User: What surface of the target does this binder cover?

Expert: It covers a patch of loops, strands and helices on a bacterial pyridoxamine 5'-phosphate oxidase N-terminal domain-containing protein. The 86-residue minibinder lays its first helix across it, with support from its second. Every structure and outcome here is a prediction, not a measurement.

User: These are the starting sequences.

Target: MPLSPDVRALLEEPNFAHLATLMPDGSPHSAPVWVGVEGDRILIATGDGSLKGKNTKRDPRVSLSVVAMDNPYREAQLRGRVVERRPDPKLEVIDRISRKYTGKEFSMRGNPEQRVVLVIEVERARYTVLPFRHALPKHG

Binder: MTDKQAYFELMGTANYLEDLLDEAPDPEEKRGYADDALEIQKEIIEEVPNSGITRTGGQAIESVLEEHGVEPSPEALRKLDEALNA

Here is the predicted structure of the unmutated complex.
Amino acid sequence: MPLSPDVRALLEEPNFAHLATLMPDGSPHSAPVWVGVEGDRILIATGDGSLKGKNTKRDPRVSLSVVAMDNPYREAQLRGRVVERRPDPKLEVIDRISRKYTGKEFSMRGNPEQRVVLVIEVERARYTVLPFRHALPKHG
Amino acid sequence: MTDKQAYFELMGTANYLEDLLDEAPDPEEKRGYADDALEIQKEIIEEVPNSGITRTGGQAIESVLEEHGVEPSPEALRKLDEALNA
Repeated sequence: MPLSPDVRALLEEPNFAHLATLMPDGSPHSAPVWVGVEGDRILIATGDGSLKGKNTKRDPRVSLSVVAMDNPYREAQLRGRVVERRPDPKLEVIDRISRKYTGKEFSMRGNPEQRVVLVIEVERARYTVLPFRHALPKHG
Repeated sequence: MTDKQAYFELMGTANYLEDLLDEAPDPEEKRGYADDALEIQKEIIEEVPNSGITRTGGQAIESVLEEHGVEPSPEALRKLDEALNA
């Protein structure tokens, strides 16, 4: 489905997304991940044999929860599925995503032949902004 | 690099380290990935002080290693310890 401007903005900003996948027994697993955007699809770089890689190969259904780093009351709830598993052996996609979050190429080069990009089609999306302030830790 | 960028890199390293440890069946390969993660942490804290959110990011790497039962090489641990105490 097309991404609304508000959902797109959350995904394009350097926010953690919390990816939920299904374990072999059907129970949920959830972990924070970096995301990229390509058209109306969400990109997650991972290892083909990682837990999230194996889970989505067996069952492509996923959900994402995104909370803005600068406002924890600005959020999106997304449901969808992995529709493509794109090899990234030159680390080009993860480097582009890394530049969004860290300002530089991804530092951990690992086992690049096992790198895959999960391409996620969004099937349902909800964007919410509550009019609250949150106390954040001071830096420095 | 800013404190926030360093935190993102440390957390991204911890998450990817966990992916690699899930994939690797060989203890020596796991140690190699652990050593790589510690080297990345060392380089970051040499640029950005190990305090506040950068300490939290480093603790995430440590937690992944503990949960997977992987011990880095003595040399990698020593190098990181030197950087933490600099």

Each round edits the incumbent, the best binder so far. Is histidine in place of Tyr7 predicted to bind worse than the start?

Expert: Yes, worse. Tyr7, on the first helix, only grazes the target's Phe16, yet the variant cannot be placed reliably. So light a contact does not explain the loss.

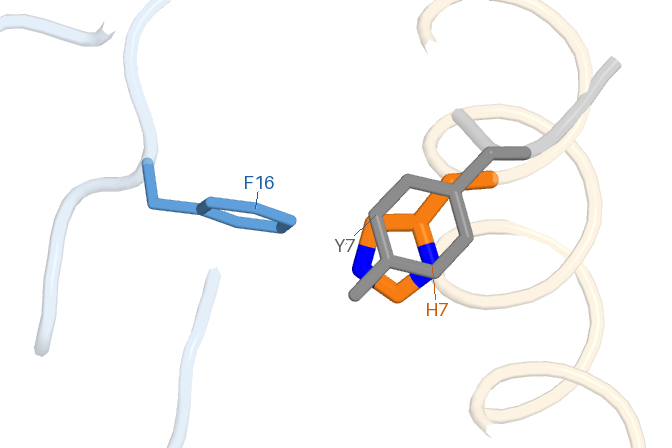
Histidine in place of Tyr7 near target Phe16, with the old side chain gray, the new orange and target residues blue. These views use one predicted model apiece and draw its polar contacts as dashes; some don't hold up in repeat predictions, and the text doesn't count them.

User: Is it correct that leucine in place of Glu9 outperforms the incumbent in predicted binding?

Expert: No, it underperforms, and its placement is uncertain. Glu9 rests against the target's Thr102, forms a salt bridge with Lys104 and hydrogen-bonds to Ser107. Leucine can make neither polar link, which probably accounts for the drop.

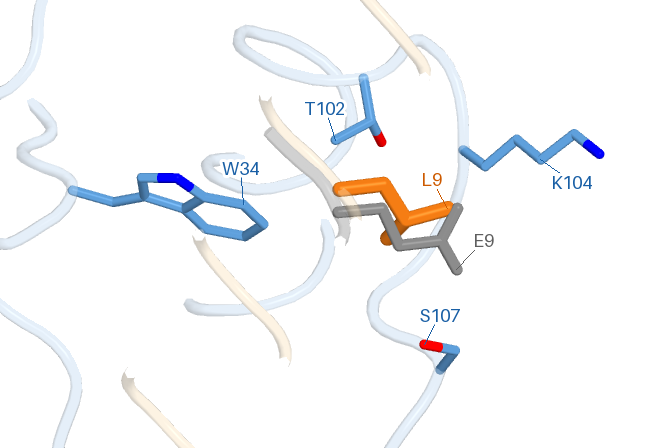
Leucine in place of Glu9, with target Thr102, Lys104 and Ser107.

User: Should lysine in place of Phe8, with aspartate in place of Glu23, be considered a predicted downgrade?

Expert: Yes, a large one, with no dependable pose. Phe8 lies against the target's Pro14, Phe16, Met69 and Tyr101, a greasy setting for a charge. Further along the helix, Glu23 hydrogen-bonds to the backbone of target Ser50, which a shorter acid may not reach. Either edit could be responsible.

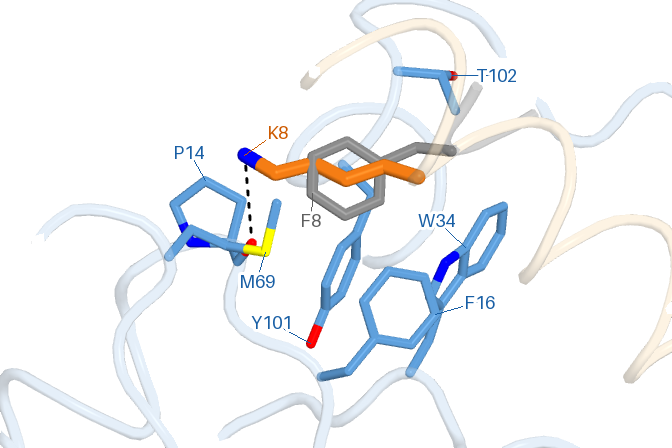
Lysine in place of Phe8, with target Pro14, Phe16, Met69 and Tyr101.

User: Would isoleucine in place of Phe8, with glutamate in place of Asp19, be expected to mature affinity?

Expert: No, predicted affinity erodes and the pose becomes uncertain. Asp19 hydrogen-bonds to the target's Thr46 and pairs with Lys52. Glutamate keeps the charge but may overshoot, while branched isoleucine may fit poorly at position 8. Their effects cannot be separated.

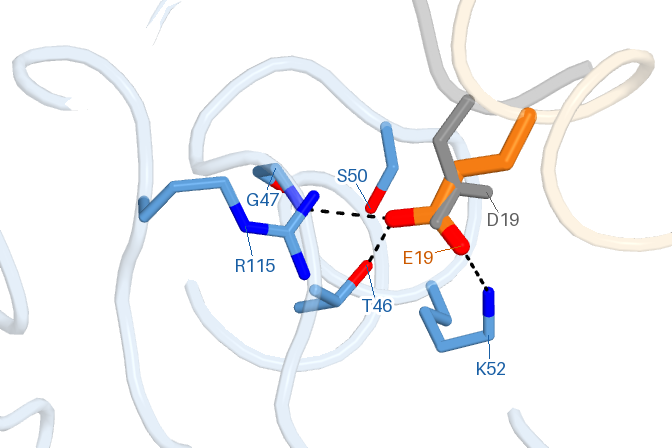
Glutamate in place of Asp19, with target Thr46, Ser50 and Lys52.

User: Is the variant with arginine in place of Tyr16 and threonine in place of Leu17 predicted to bind worse?

Expert: Yes, worse, and it finds no convincing position. Binder Tyr16 nestles against the target's Phe106, Met108 and Arg115, hydrogen-bonding to the last, while Leu17 touches target Met108. The pair gives up hydrophobic surface and may bring like charges together.

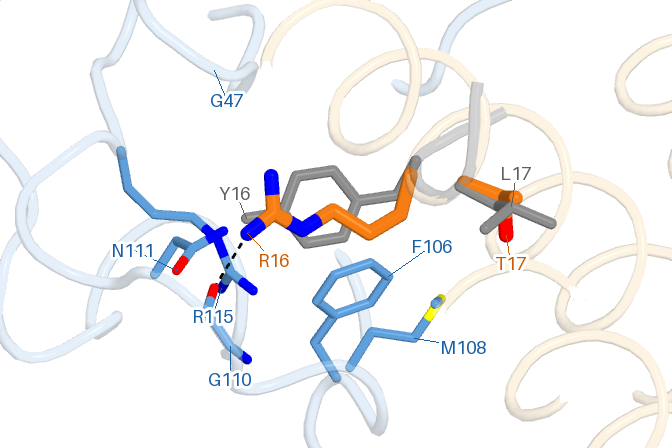
Arginine in place of Tyr16 and threonine in place of Leu17, with target Phe106, Met108 and Arg115.

User: Does phenylalanine in place of Met1, with glutamate in place of Gln5, outperform the incumbent in the predictions?

Expert: No, it underperforms, without a trustworthy pose. Met1, at the binder's tip, touches the target's Lys104, and Gln5 hydrogen-bonds to the backbone of target Thr102. Glutamate lacks glutamine's hydrogen-bond donor, but the new ring could equally be the cause.

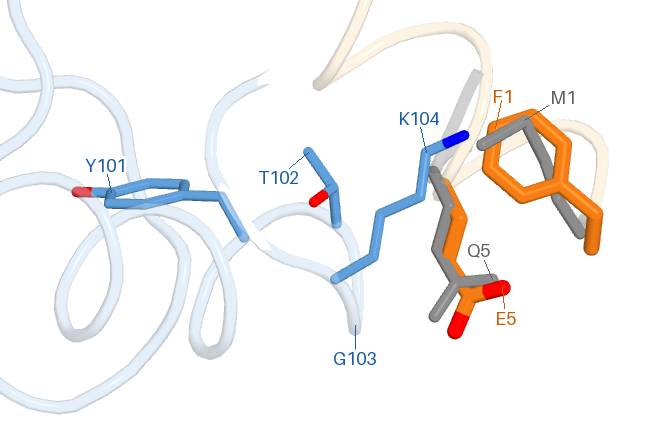
Phenylalanine in place of Met1 and glutamate in place of Gln5, with target Thr102 and Lys104.

User: Is glutamate in place of Ile40 a predicted downgrade?

Expert: Yes, a steep one. Ile40 reaches from the second helix to the target's Ser107 and Met108, and the variant has no reliable placement. A carboxylate presumably pays dearly for shedding water beside that methionine.

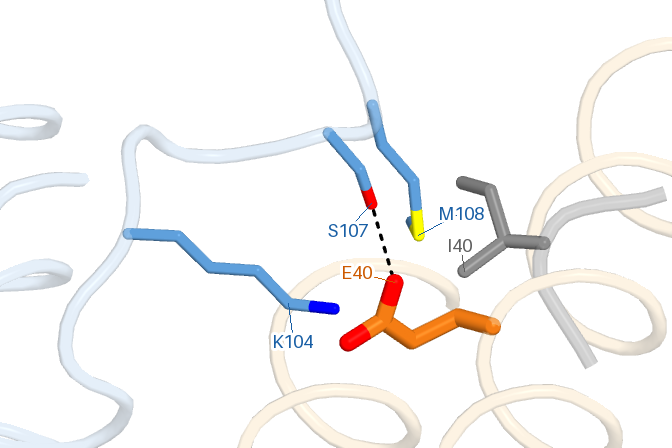
Glutamate in place of Ile40, with target Ser107 and Met108.

User: Would glutamate in place of Phe8, with threonine in place of Glu9, count as affinity-maturing in the predictions?

Expert: No, predicted affinity falls sharply and no clear pose emerges. One edit puts a charge by the target's hydrophobic patch, and the other removes the acid that pairs with target Lys104. Both may contribute.

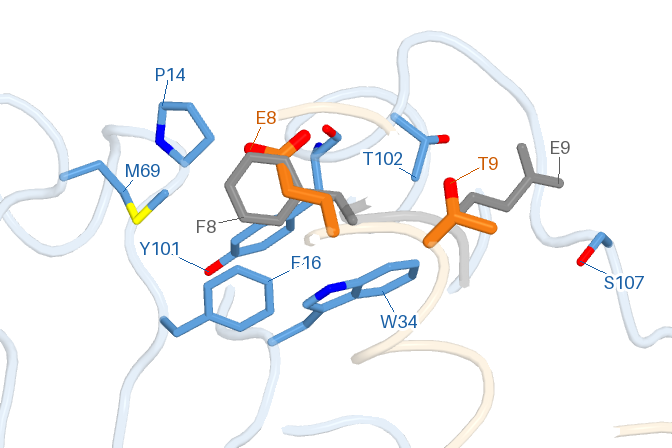
Glutamate in place of Phe8 and threonine in place of Glu9, with target Phe16, Tyr101 and Ser107.

User: Is alanine in place of Phe8 predicted to bind worse?

Expert: No, far better, and it becomes the incumbent. Ala8 gives up the target's Pro14 and Met69 but still meets Phe16 and Tyr101, and its backbone hydrogen-bonds to target Trp34. Binder Tyr16 and Asp19 gain hydrogen bonds to the backbones of target Asn111 and Gly47, respectively, while binder Gln5 loses its own to Thr102. A small side chain may let the helix settle better, which none of the bulkier replacements would allow.

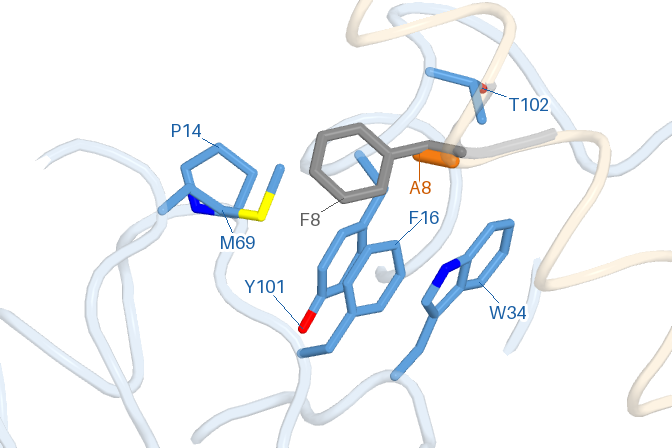
Alanine in place of Phe8, with target Phe16, Trp34 and Tyr101.

User: Is it correct that glutamine in place of Glu23 beats this new incumbent in predicted binding?

Expert: No, it falls far short. Glu23 now hydrogen-bonds to the backbone of the target's Asp48, Gly49 and Ser50, whereas glutamine holds only Gly49. Binder Tyr16 also loses touch with target Arg109 and Gly110, though binder Tyr33 gains a bond to Asn111. In this design, the loop seems to favor a carboxylate.

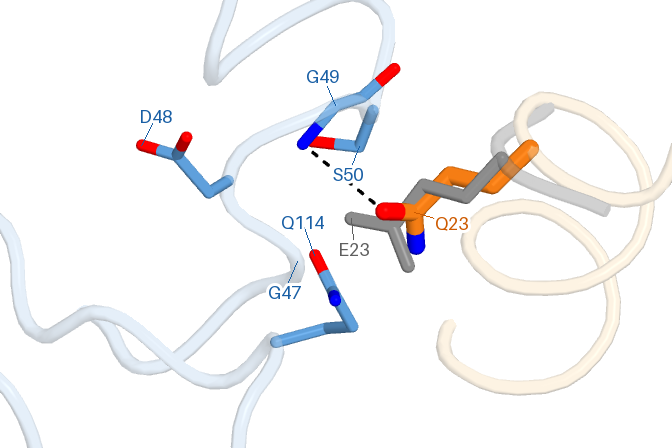
Glutamine in place of Glu23, with target Asp48, Gly49 and Ser50.

User: Is asparagine in place of Asp19, with serine in place of Asp22, a downgrade in the predictions?

Expert: Yes, a large one, and the pose is uncertain. Asp19 now forms salt bridges with the target's Lys52 and Arg115, and Asp22 hydrogen-bonds to the backbone of target Leu51. Losing the acids plausibly hurts, though neither edit is isolated.

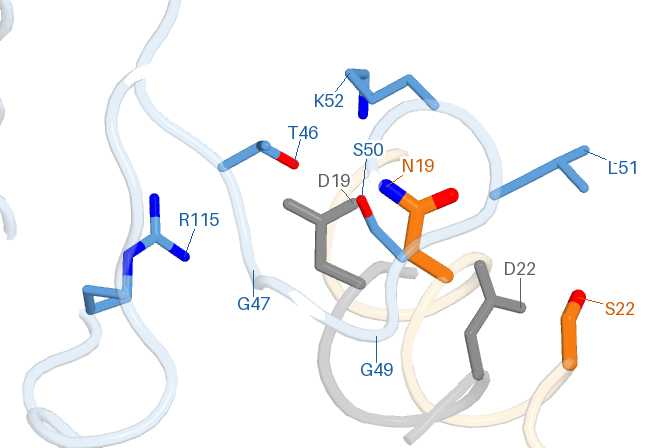
Asparagine in place of Asp19 and serine in place of Asp22, with target Leu51, Lys52 and Arg115.

User: Would methionine in place of Tyr33 be expected to mature affinity?

Expert: No, predicted affinity erodes badly. Tyr33, on the second helix, lies against the target's Gly110, while methionine only brushes Met108 and Asn111. Binder Tyr16 also lets go of target Arg109 and Gly110, suggesting that the flat ring at 33 helps steady this loop.

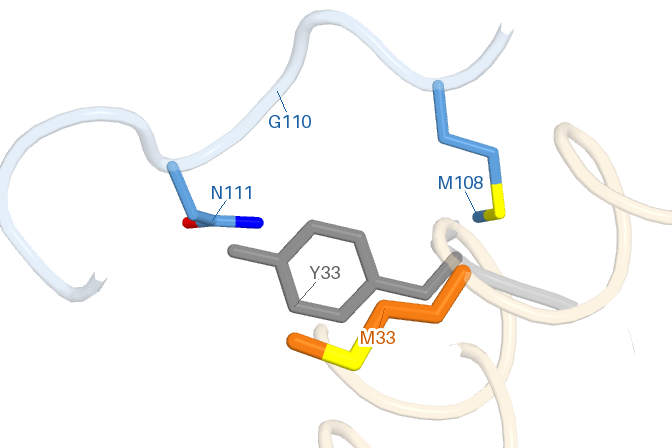
Methionine in place of Tyr33, with target Met108, Gly110 and Asn111.

User: Is asparagine in place of Glu23 predicted to bind worse?

Expert: Yes, far worse, with no credible pose. Being both shorter and neutral, asparagine probably cannot reproduce glutamate's hold on the target's backbone from Asp48 to Ser50.

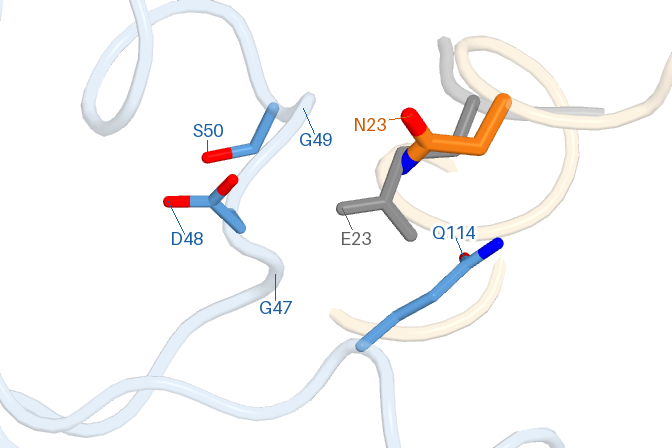
Asparagine in place of Glu23, with target Asp48, Gly49 and Ser50.

User: Is methionine in place of Thr13, with threonine in place of Asp19, predicted to outperform the incumbent?

Expert: No, it underperforms by a wide margin and cannot be placed with confidence. Thr13 only skims the target's Phe106 and Met108, whereas Asp19 has salt bridges that threonine cannot make. That makes position 19 the likelier cause, without clearing the methionine.

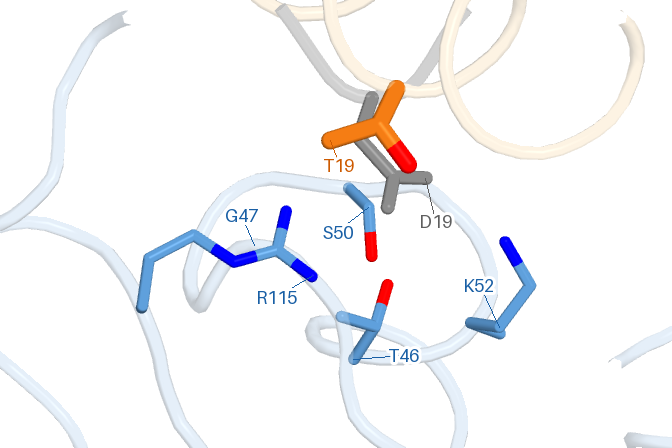
Threonine in place of Asp19, with target Thr46, Lys52 and Arg115.

User: Should isoleucine in place of Thr13 be considered a predicted downgrade?

Expert: No, an upgrade, and it becomes the incumbent. Threonine's glancing contact turns into real packing against the target's Phe106, although binder Leu17 parts from target Met108. Trading a hydroxyl for hydrocarbon probably suits the aromatic neighbor.

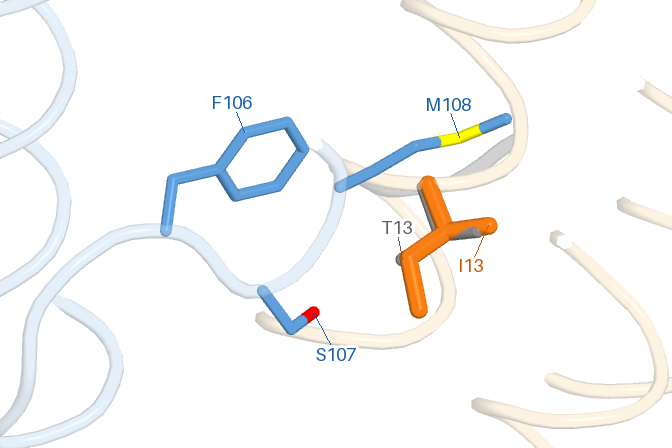
Isoleucine in place of Thr13, with target Phe106 and Met108.

User: Would tyrosine in place of Glu9, with serine in place of Tyr16, be expected to mature affinity?

Expert: No, predicted affinity drops steeply. Tyr9 meets the target's Thr102 and Phe106 and hydrogen-bonds to Glu105 and Ser107, but forfeits the Lys104 salt bridge, which binder Glu47 picks up. Ser16 keeps only target Phe106, losing the stretch from Met108 to Asn111 and Arg115. That lost ring may outweigh the gains, but the edits are not separated.

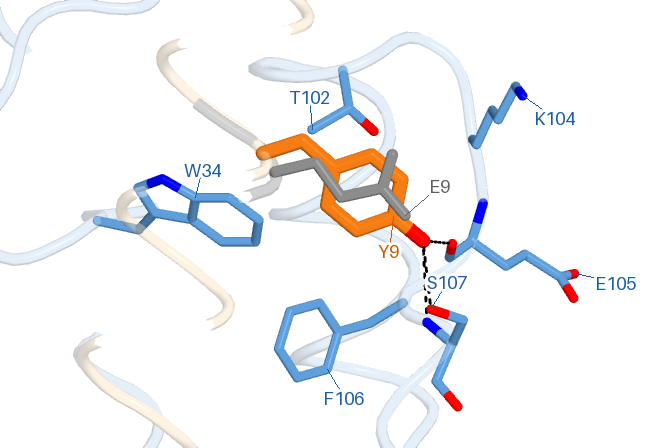
Tyrosine in place of Glu9, with target Thr102, Lys104, Phe106 and Ser107.

User: Is the variant with phenylalanine in place of Asn15 and glutamate in place of Asp22 predicted to bind worse?

Expert: No, better, and both edits join the incumbent. Asn15 hydrogen-bonds to the backbone of the target's Pro32, whereas the ring spreads across target Phe16, Pro32, Val33 and Trp34. Glu22 keeps the backbone bond to target Leu51 and leans on that residue instead of Ser50. Binder Leu17 and Ala37 also gain contact with target Met108. Added hydrophobic burial is a plausible reason, though neither edit can take the credit alone.

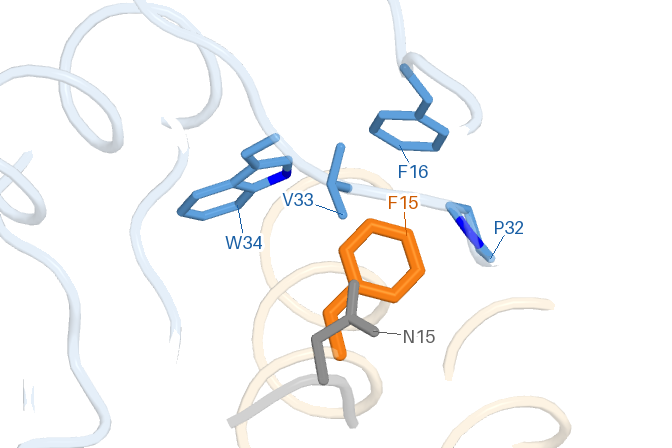
Phenylalanine in place of Asn15, with target Phe16, Pro32, Val33 and Trp34.

User: On this incumbent, is glutamine in place of Glu23 predicted to come out ahead?

Expert: No, performance is on par, so the incumbent stays. Glutamine keeps the backbone bond to the target's Gly49, loses the one to Asp48, and lies against Gly47 and Ser50. Binder Tyr16 again loosens, and binder Tyr33 again bonds to target Asn111. This edit was costly earlier; perhaps the revised interface depends less on the charge, but the contacts do not settle it.

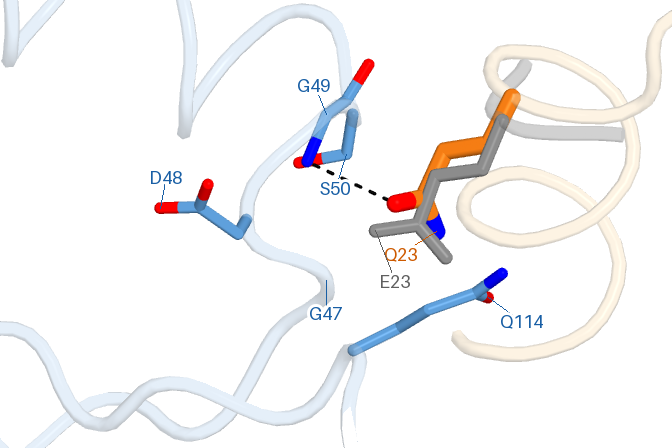
Glutamine in place of Glu23, with target Gly47, Asp48, Gly49 and Ser50.

User: Is aspartate in place of Glu9 a predicted downgrade?

Expert: Yes, a downgrade. Aspartate retains the target's Thr102 and the Lys104 salt bridge but loses the hydrogen bond to Ser107. Binder Leu17 and Glu23 also slip from target Met108 and Gln114, respectively. Reach seems to matter here as well as charge.

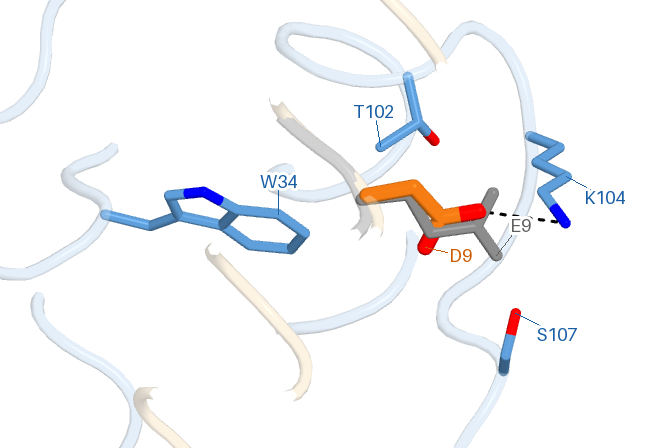
Aspartate in place of Glu9, with target Thr102, Lys104 and Ser107.

User: Which design is best overall?

Expert: The one carrying alanine in place of Phe8, isoleucine in place of Thr13, phenylalanine in place of Asn15 and glutamate in place of Asp22. It is predicted to bind far better than the start, with a confidently modelled interface.

Its sequence: MTDKQAYAELMGIAFYLEDLLEEAPDPEEKRGYADDALEIQKEIIEEVPNSGITRTGGQAIESVLEEHGVEPSPEALRKLDEALNA

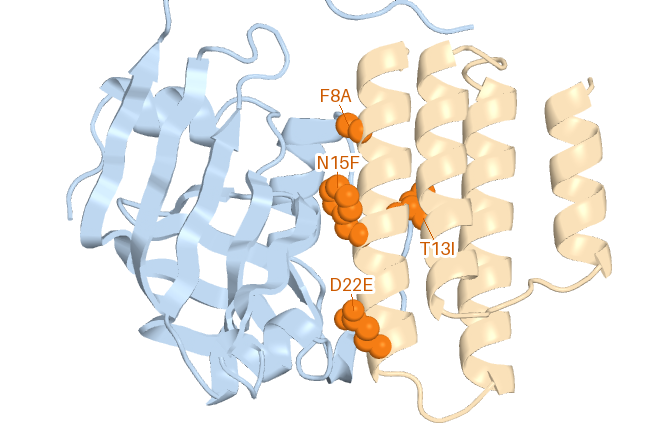
The final complex, with the target pale blue, the binder pale orange and the side chains that differ from the start as orange spheres.

User: What does this target want from a binder?

Expert: The predictions favor a helix with a small side chain at position 8, facing the target's Phe16 and Tyr101, and isoleucine at 13, against target Phe106. Phenylalanine at 15 suits the surface around target Pro32 and Trp34, though it appears only together with Glu22. Around the target's Met108 and Gly110, they favor keeping binder Tyr16, Tyr33 and the hydrophobic Ile40.

The polar anchors are acids: glutamate at 9 for target Lys104 and Ser107, aspartate at 19 for target Lys52 and Arg115, and glutamate at 23 for the target backbone at Asp48 and Gly49. Glutamine passes at 23 only in the later design, and the evidence for 16 and 19 comes from paired edits.

The predictions argue against bulk at 8, charge at 40, losing the tyrosines at 7, 16 or 33, and shortening the side chains at 9 or 23.